Q: The target is a bacterial YdhG-like domain-containing protein.

Target sequence: MTIIANYIRQQPQHQTQLTEIYQAILAVVPQETTEKIAYGMPTFYLNGNLVHFAAAKQHLGFYPTPSAIQRFSKELRPFKTSKGAIQFPYTQELPLSLIQEIVKFRVQENMKTGSH

Starting nanobody: QVQLQESGGGLVQAGGSLRLSCAASGRTFRPIAMGWYRQAPGKEREFVATINVIEIANYADSVKGRFTISRDNAKNTVYLQMNSLKPEDTAVYYCAANYKFNWGSAENERLYDYWGQGTQVTVSS

Modelled complex:
Amino acid sequence: MTIIANYIRQQPQHQTQLTEIYQAILAVVPQETTEKIAYGMPTFYLNGNLVHFAAAKQHLGFYPTPSAIQRFSKELRPFKTSKGAIQFPYTQELPLSLIQEIVKFRVQENMKTGSH
Amino acid sequence: QVQLQESGGGLVQAGGSLRLSCAASGRTFRPIAMGWYRQAPGKEREFVATINVIEIANYADSVKGRFTISRDNAKNTVYLQMNSLKPEDTAVYYCAANYKFNWGSAENERLYDYWGQGTQVTVSS
């Protein structure tokens, strides 16, 4: 069992949506991507921190960096955002396709540091 | 481009055990879910077991307590430990994998995009 899977199994009241975002991210990251806990949150790592997510009281928090939030600002208009965080309320379905596009963007950013 | 390779099938006497393996290759991503289905001669393919990315398993009633599914995410491999085998377990066993983010019930075979070639399990009385 991976460290993120273990975190999710310990969150039974939000396990369904946490599993959904975990699976959505796994579907689009390279095999070299690793998992850890950073800032107390599930974290994907690919040549640096890639994205984080965590269960908060009333929302699922997604942390894809400020550059991703700026890049996807139009698509993120329905959601509360701050400089580095997006809130997905538990009362709504997760926008899994948008999450995947954001993660793909972050993968490209982290890989480009070595591809000139 | 995804390839599933099953192994571990064979002939075994009733009450015996077999361990099936299935490795997924051809993508850089882990499968979202992996599972086992089986088809006996003259019958429709039926669900056996499935396991998701957080290692929660579901089983057909006919195999509960006898079969155990597990996965190794580092190897993109699923296993089926089959104990207390009966002649009615005789079938071709198929591995299946789902890579889509929009996953419904893991028991629904229509959600699996990739299937192995199958491995024969024969349980003699």

A: All structures and binding outcomes here are predictions from a modeled interface, not measurements.

Q: What does N52S+Y99E do to the starting nanobody?

A: It ranks far lower. The original residues only brush the target, N52 at Q23 and Y99 at A27. The mutant cannot be placed reliably, and those light contacts do not explain so large a drop.

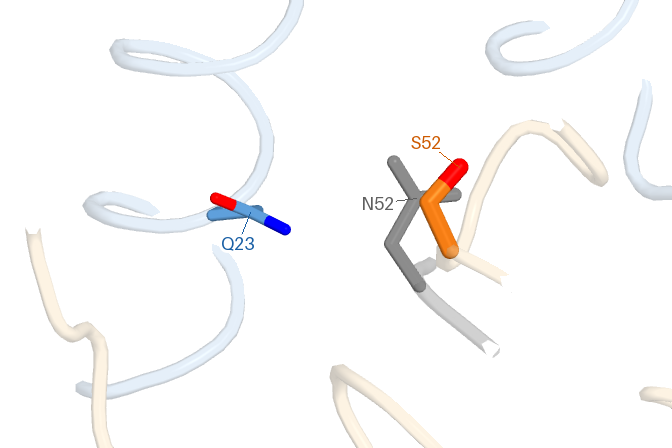
N52S beside target Q23, with the old side chain gray, the new one orange and the target blue. Only one of the repeated predictions is pictured each time, with dashes for its possible hydrogen bonds; the description keeps to bonds found in a majority of the models.

Q: How about I54N+F101Y?

A: Predicted affinity falls sharply. In the incumbent, still the starting design, CDR2's I54 nestles among target A5, I8, Q15, T19 and Y22, while CDR3's F101 rests on target A24 and L96. Both mutations add polarity, which may suit these patches poorly, though the new pose is uncertain.

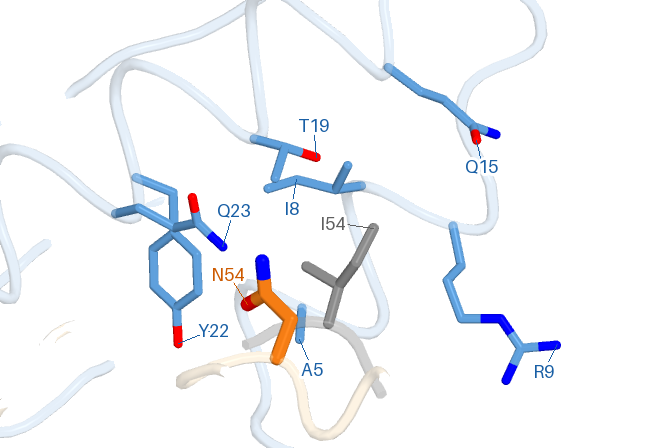
I54N among target A5, I8, T19 and Y22.

Q: And T28L+I54F?

A: Computed binding goes down steeply, with no dependable pose. Binder T28 only grazes target Q31. Phenylalanine keeps position 54 hydrophobic, but its flat ring may not fit where isoleucine does.

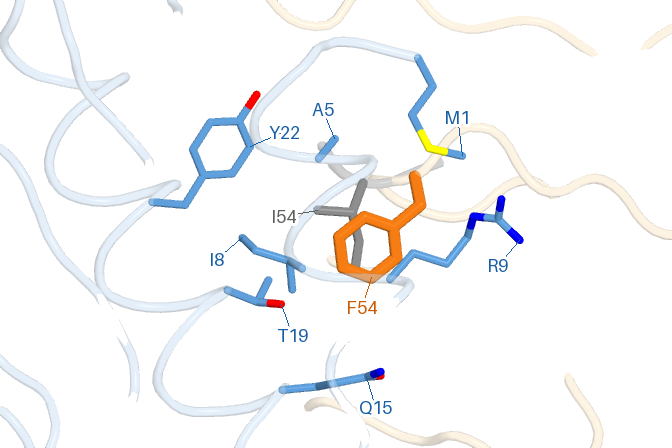
I54F with target A5, I8, T19 and Y22.

Q: What happens with F29M+I32R in CDR1?

A: This design ranks far below the incumbent. Binder F29 lies against target V29, and I32 against target Q23 and L26. A long, charged arginine is plausibly awkward beside that leucine, but the mutant's contacts are unresolved.

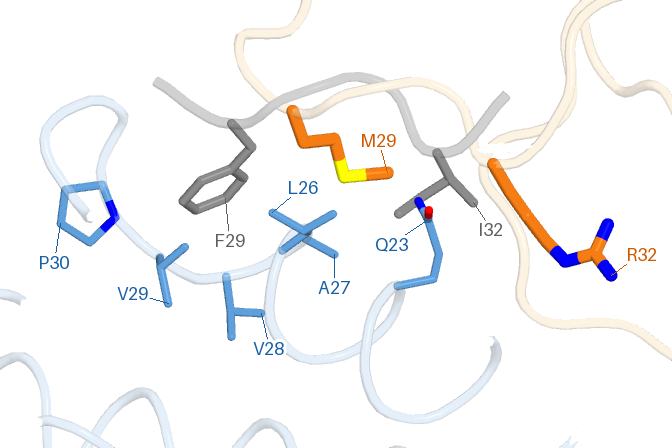
F29M+I32R near target Q23, L26 and V29.

Q: What about T28D+F29M?

A: Predicted affinity is lower. Aspartate puts a charge where threonine skims target Q31, and methionine replaces the ring on target V29; no trustworthy pose results. The drop is smaller than with F29M+I32R, suggesting that I32R is more costly than T28D.

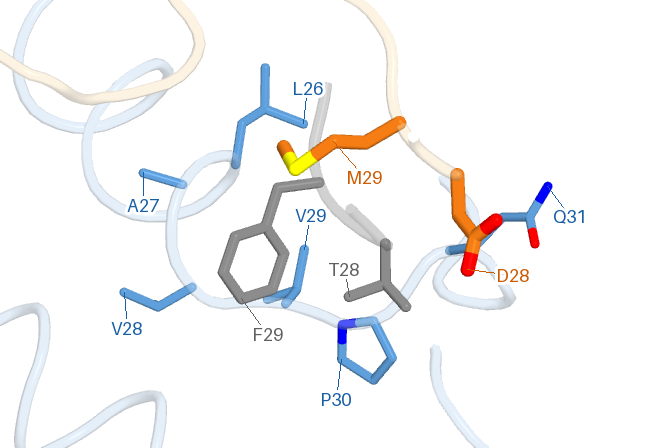
T28D+F29M near target V29, P30 and Q31.

Q: How does I54L+F101H fare?

A: It ranks far lower, without a clear pose. Leucine moves the branch point of the side chain facing target I8 and Y22, and histidine offers a more polar ring to target A24 and L96. Either could be responsible.

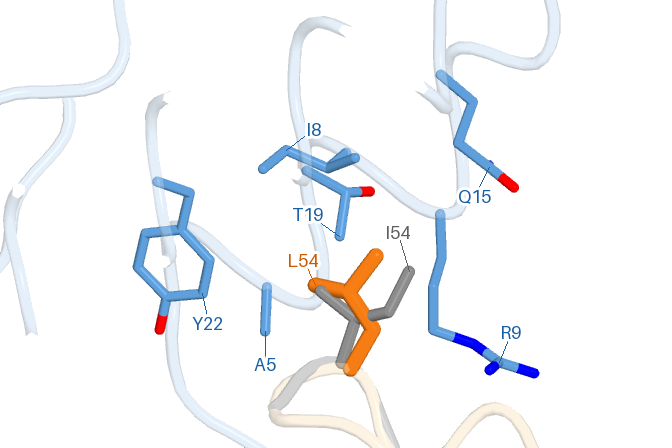
I54L among target A5, I8, T19 and Y22.

Q: What comes of R27F+R30D?

A: Computed binding goes down a long way. Binder R27 hardly meets target Q31, but R30 forms a salt bridge with target E35. Aspartate could turn that attraction into repulsion, although the mutant's placement is uncertain.

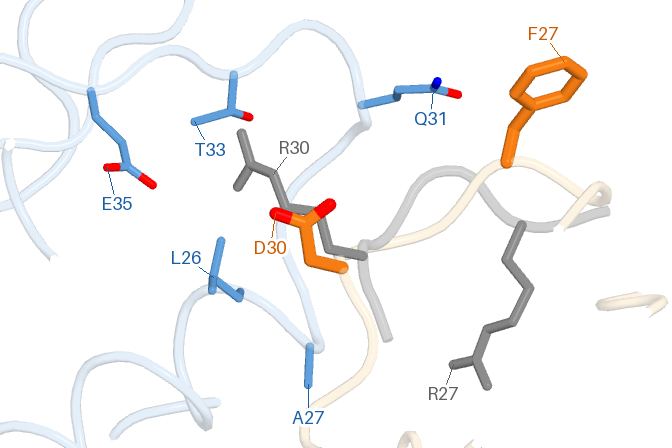
R27F+R30D laid onto the earlier design's pose, near target Q31, T33 and E35.

Q: And R30M+E55I?

A: Predicted affinity is much lower. Methionine cannot form the salt bridge to target E35, and isoleucine cannot reproduce binder E55's hydrogen bond to the backbone of target M1. Losing these polar links is a plausible cause, with no reliable pose to confirm it.

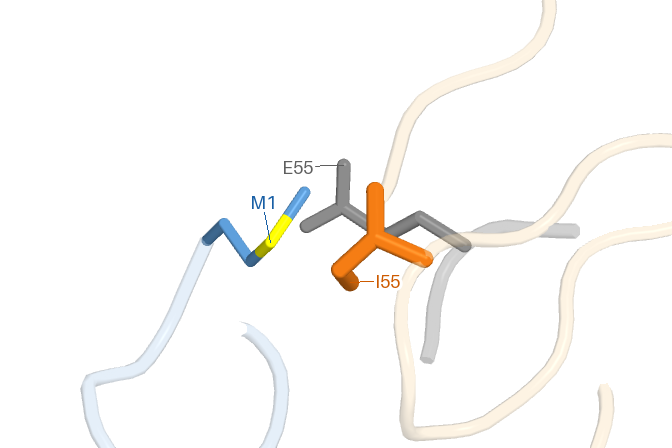
E55I beside target M1.

Q: What does P31A+N102T do?

A: Predicted affinity rises greatly, making this the incumbent. Neither old residue has a steady target contact. Now the pose shifts: A31 sits against target L26 and A27, and its backbone hydrogen-bonds to target Q23, while T102 just brushes target E20. Binder R30 gains hydrogen bonds to the backbone of target Q31 and T33, and I32 loses its packing on target Q23.

Unlike proline, alanine has a backbone NH and no constraining ring, which may let CDR1 settle against the helix. Still, neither mutation is seen alone, so the credit belongs to the pair.

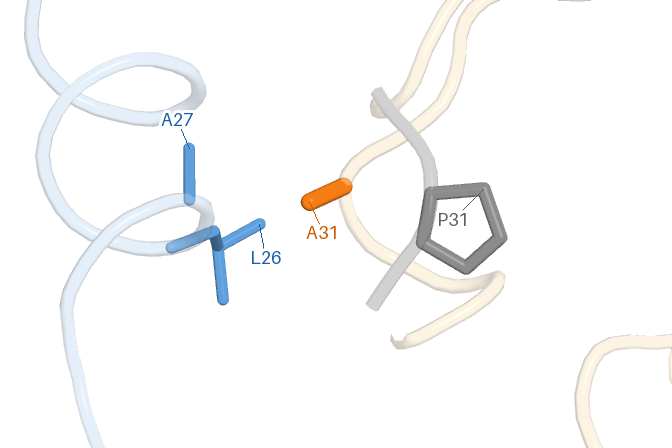
P31A beside target L26 and A27.

Q: With that pair carried forward, what about I54M+F101V?

A: The design ranks far lower and has no settled pose. In the incumbent, I54's packing also takes in target R9, and F101 spans target E20, Q23, A24, L96 and Q100. Valine probably covers less of that surface, and flexible methionine may fit less snugly than isoleucine.

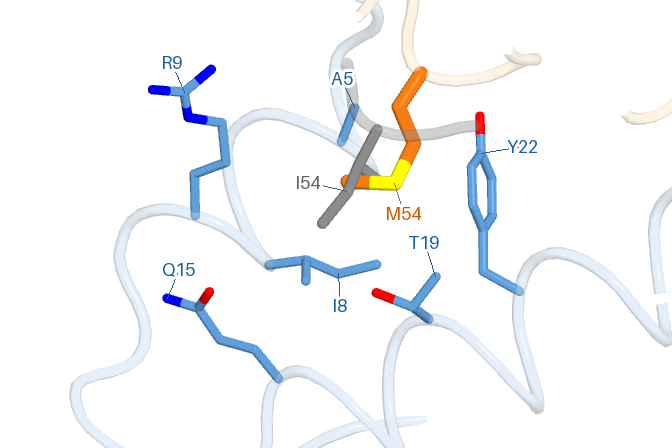
I54M among target I8, R9, T19 and Y22.

Q: How does R27W+A31Y compare?

A: Computed binding goes down sharply. Y31 keeps alanine's contacts with target Q23, L26 and A27, and position 27 has no steady contact either way. Elsewhere, R30 loses its bonds to target Q31 and T33, and binder I56 replaces I54 in packing against target R9. The added bulk may disturb the surrounding fit.

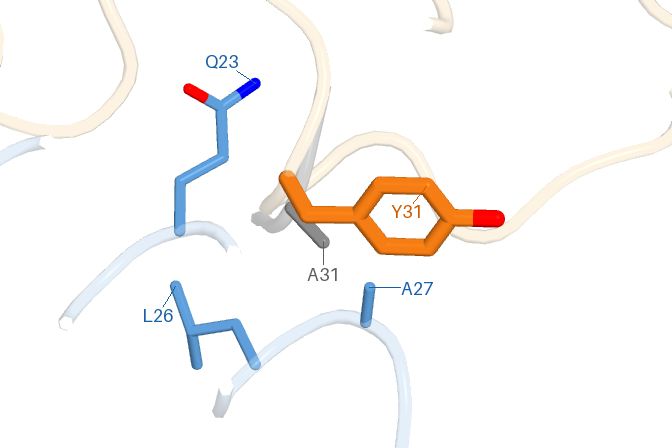
A31Y with target Q23, L26 and A27.

Q: And I54L+F101I?

A: Predicted affinity falls far below the incumbent's. Both side chains stay hydrophobic, yet no convincing pose emerges. This suggests that shape matters around target Y22, around target L96, or at both.

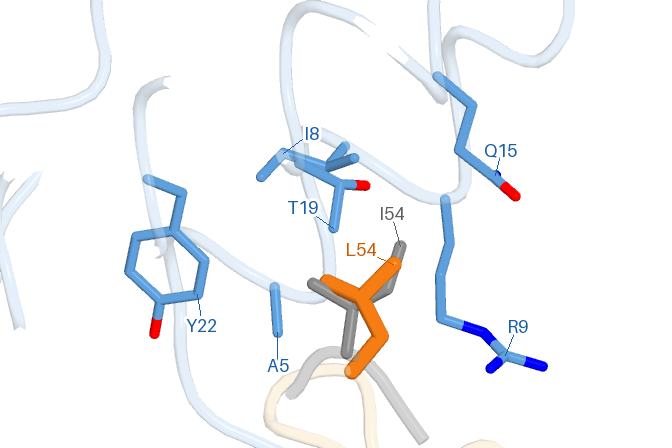
I54L with target I8, R9, T19 and Y22.

Q: What happens with N98T+W103S in CDR3?

A: It ranks higher and becomes the incumbent. Position 98 grazes target Q23 before and after. W103 lightly touches target T16, T19 and E20, whereas serine brushes only T16. Shedding a bulky, little-used ring might help, but the contacts offer no clear explanation.

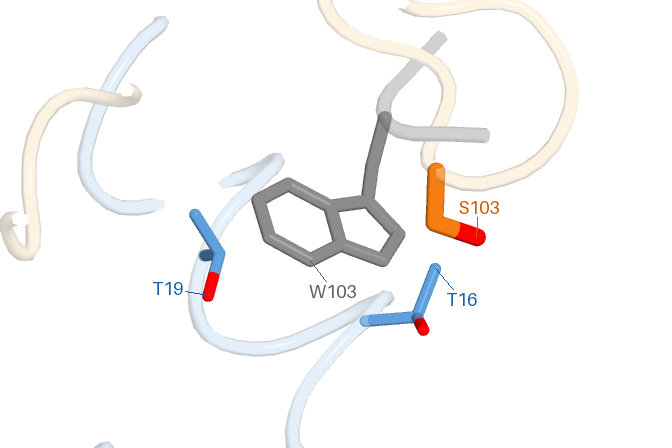
W103S near target T16 and T19.

Q: From there, what does F29G+Y99F do?

A: Predicted affinity is much lower. Binder F29 has no steady contact by now, and glycine only skims target Q31. Y99's backbone bond to target Q23 gives way to a faint touch on target A27. The pose shifts, and A31 also loses its bond to Q23. R30 trades bonds to target P30 and T33 for links to target Y22 and E35, and I32 regains packing on Q23. Phenylalanine has the same backbone as tyrosine, so the lost bond probably reflects repositioning.

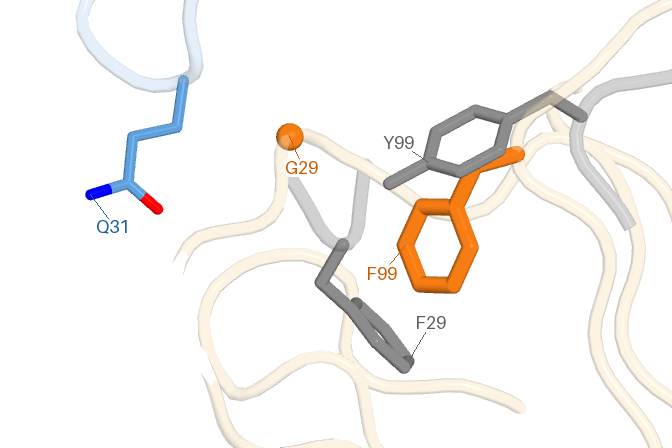
F29G+Y99F near target Q31, with the old binder laid onto the new pose.

Q: How about F29I+A33N?

A: Computed binding goes up, and this design takes over as the incumbent. Position 29 has no lasting target contact with either residue, and position 33 still only grazes target Q23. R30 exchanges a hydrogen bond to the backbone of target T33 for one to V29. The benefit may be indirect, through CDR1's shape.

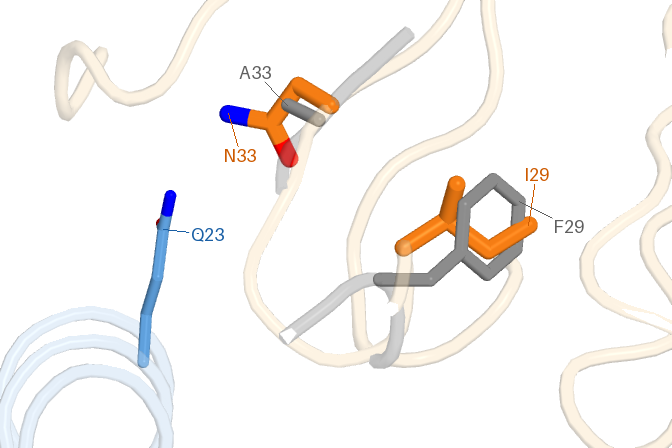
F29I+A33N with target Q23.

Q: What is the result of A31G+F101P?

A: It ranks far lower. Glycine loses alanine's backbone bond to target Q23 and its packing on L26 and A27. Proline still meets target A24 and L96 but no longer packs against Q23, and R30's bond moves from target V29 back to T33. A looser hold around Q23 may explain the fall.

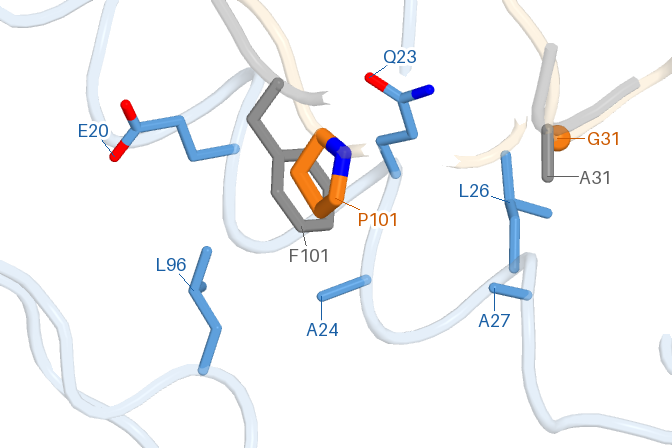
A31G+F101P with target Q23, A24, L26, A27 and L96.

Q: And N33A+E55G?

A: Predicted affinity falls steeply. Binder E55 packs against target M1, bonds to its backbone, and uses its own backbone to bond to target R9; glycine retains only a light touch on R9. Position 33 loses its faint contact with target Q23. As the pose shifts, R30 gives up the backbone of target V29, P30 and Q31 for the E35 salt bridge, and I32 packs against Q23 again. Losing the M1 anchor may matter, but the design also undoes part of the previous winning pair.

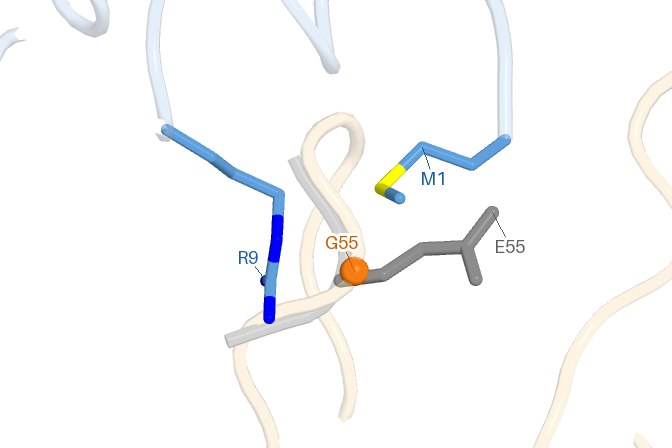
E55G near target M1 and R9.

Q: What about A31F+I54E?

A: Computed binding goes down heavily, and the pose is uncertain. Phenylalanine may be too bulky where alanine meets target L26 and A27, while glutamate brings a charge to the largely nonpolar patch around target A5, I8 and Y22.

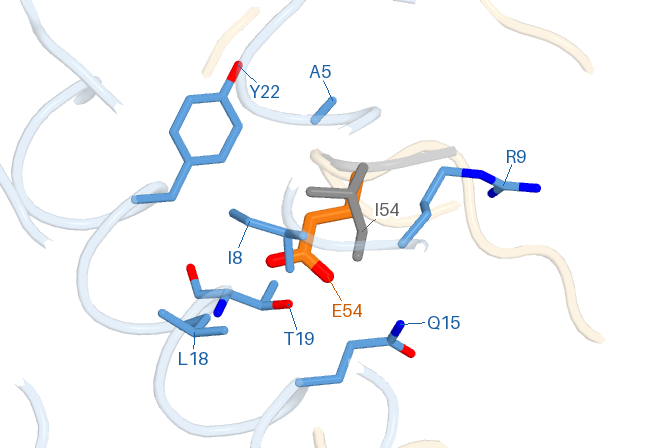
I54E laid onto the earlier design's pose, among target A5, I8, R9 and Y22.

Q: Which design is best overall?

A: The one carrying F29I+P31A+A33N+N98T+N102T+W103S. It ranks far higher than the start, and its interface is predicted with confidence.

Final sequence: QVQLQESGGGLVQAGGSLRLSCAASGRTIRAINMGWYRQAPGKEREFVATINVIEIANYADSVKGRFTISRDNAKNTVYLQMNSLKPEDTAVYYCAATYKFTSGSAENERLYDYWGQGTQVTVSS

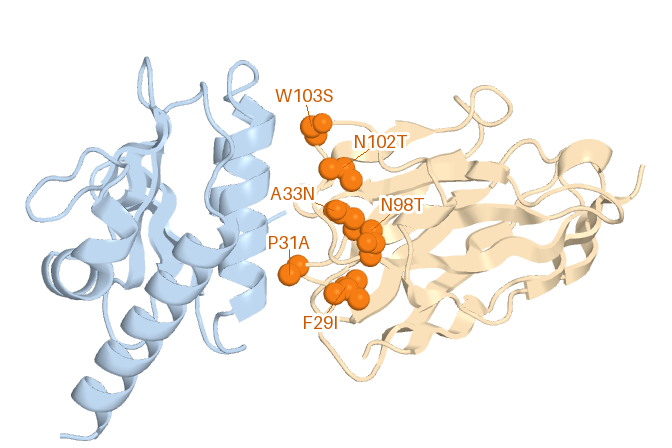
The final complex, with the target pale blue, the binder pale orange and side chains that differ from the start as orange spheres.

Q: What does this target want from a binder?

A: The predictions favor closely fitted hydrophobic side chains against its helices. In CDR2, that means isoleucine at 54, among target A5, I8, R9, Q15, T19 and Y22, with V53 on target Y22 and Q23. In CDR3, it means phenylalanine at 101, on target Q23, A24 and L96. In CDR1, they favor a small alanine at 31, against target L26 and A27.

Hydrogen bonds complete the modeled interface. The backbones of binder A31 and Y99 hold target Q23, glutamate at 55 engages target M1 and R9, and arginine at 30 reaches the backbone of target V29, P30 and Q31. Designs that restore its salt bridge to target E35 at the expense of bonds to that loop rank lower.

The predictions argue against replacing I54 or F101, even conservatively, removing the charged side chains at 30 and 55, or putting glycine or an aromatic ring at 31. Since the mutations all come in pairs, these preferences remain inferences. The computed gains come from positions that previously made little or no contact, with the main anchors left in place.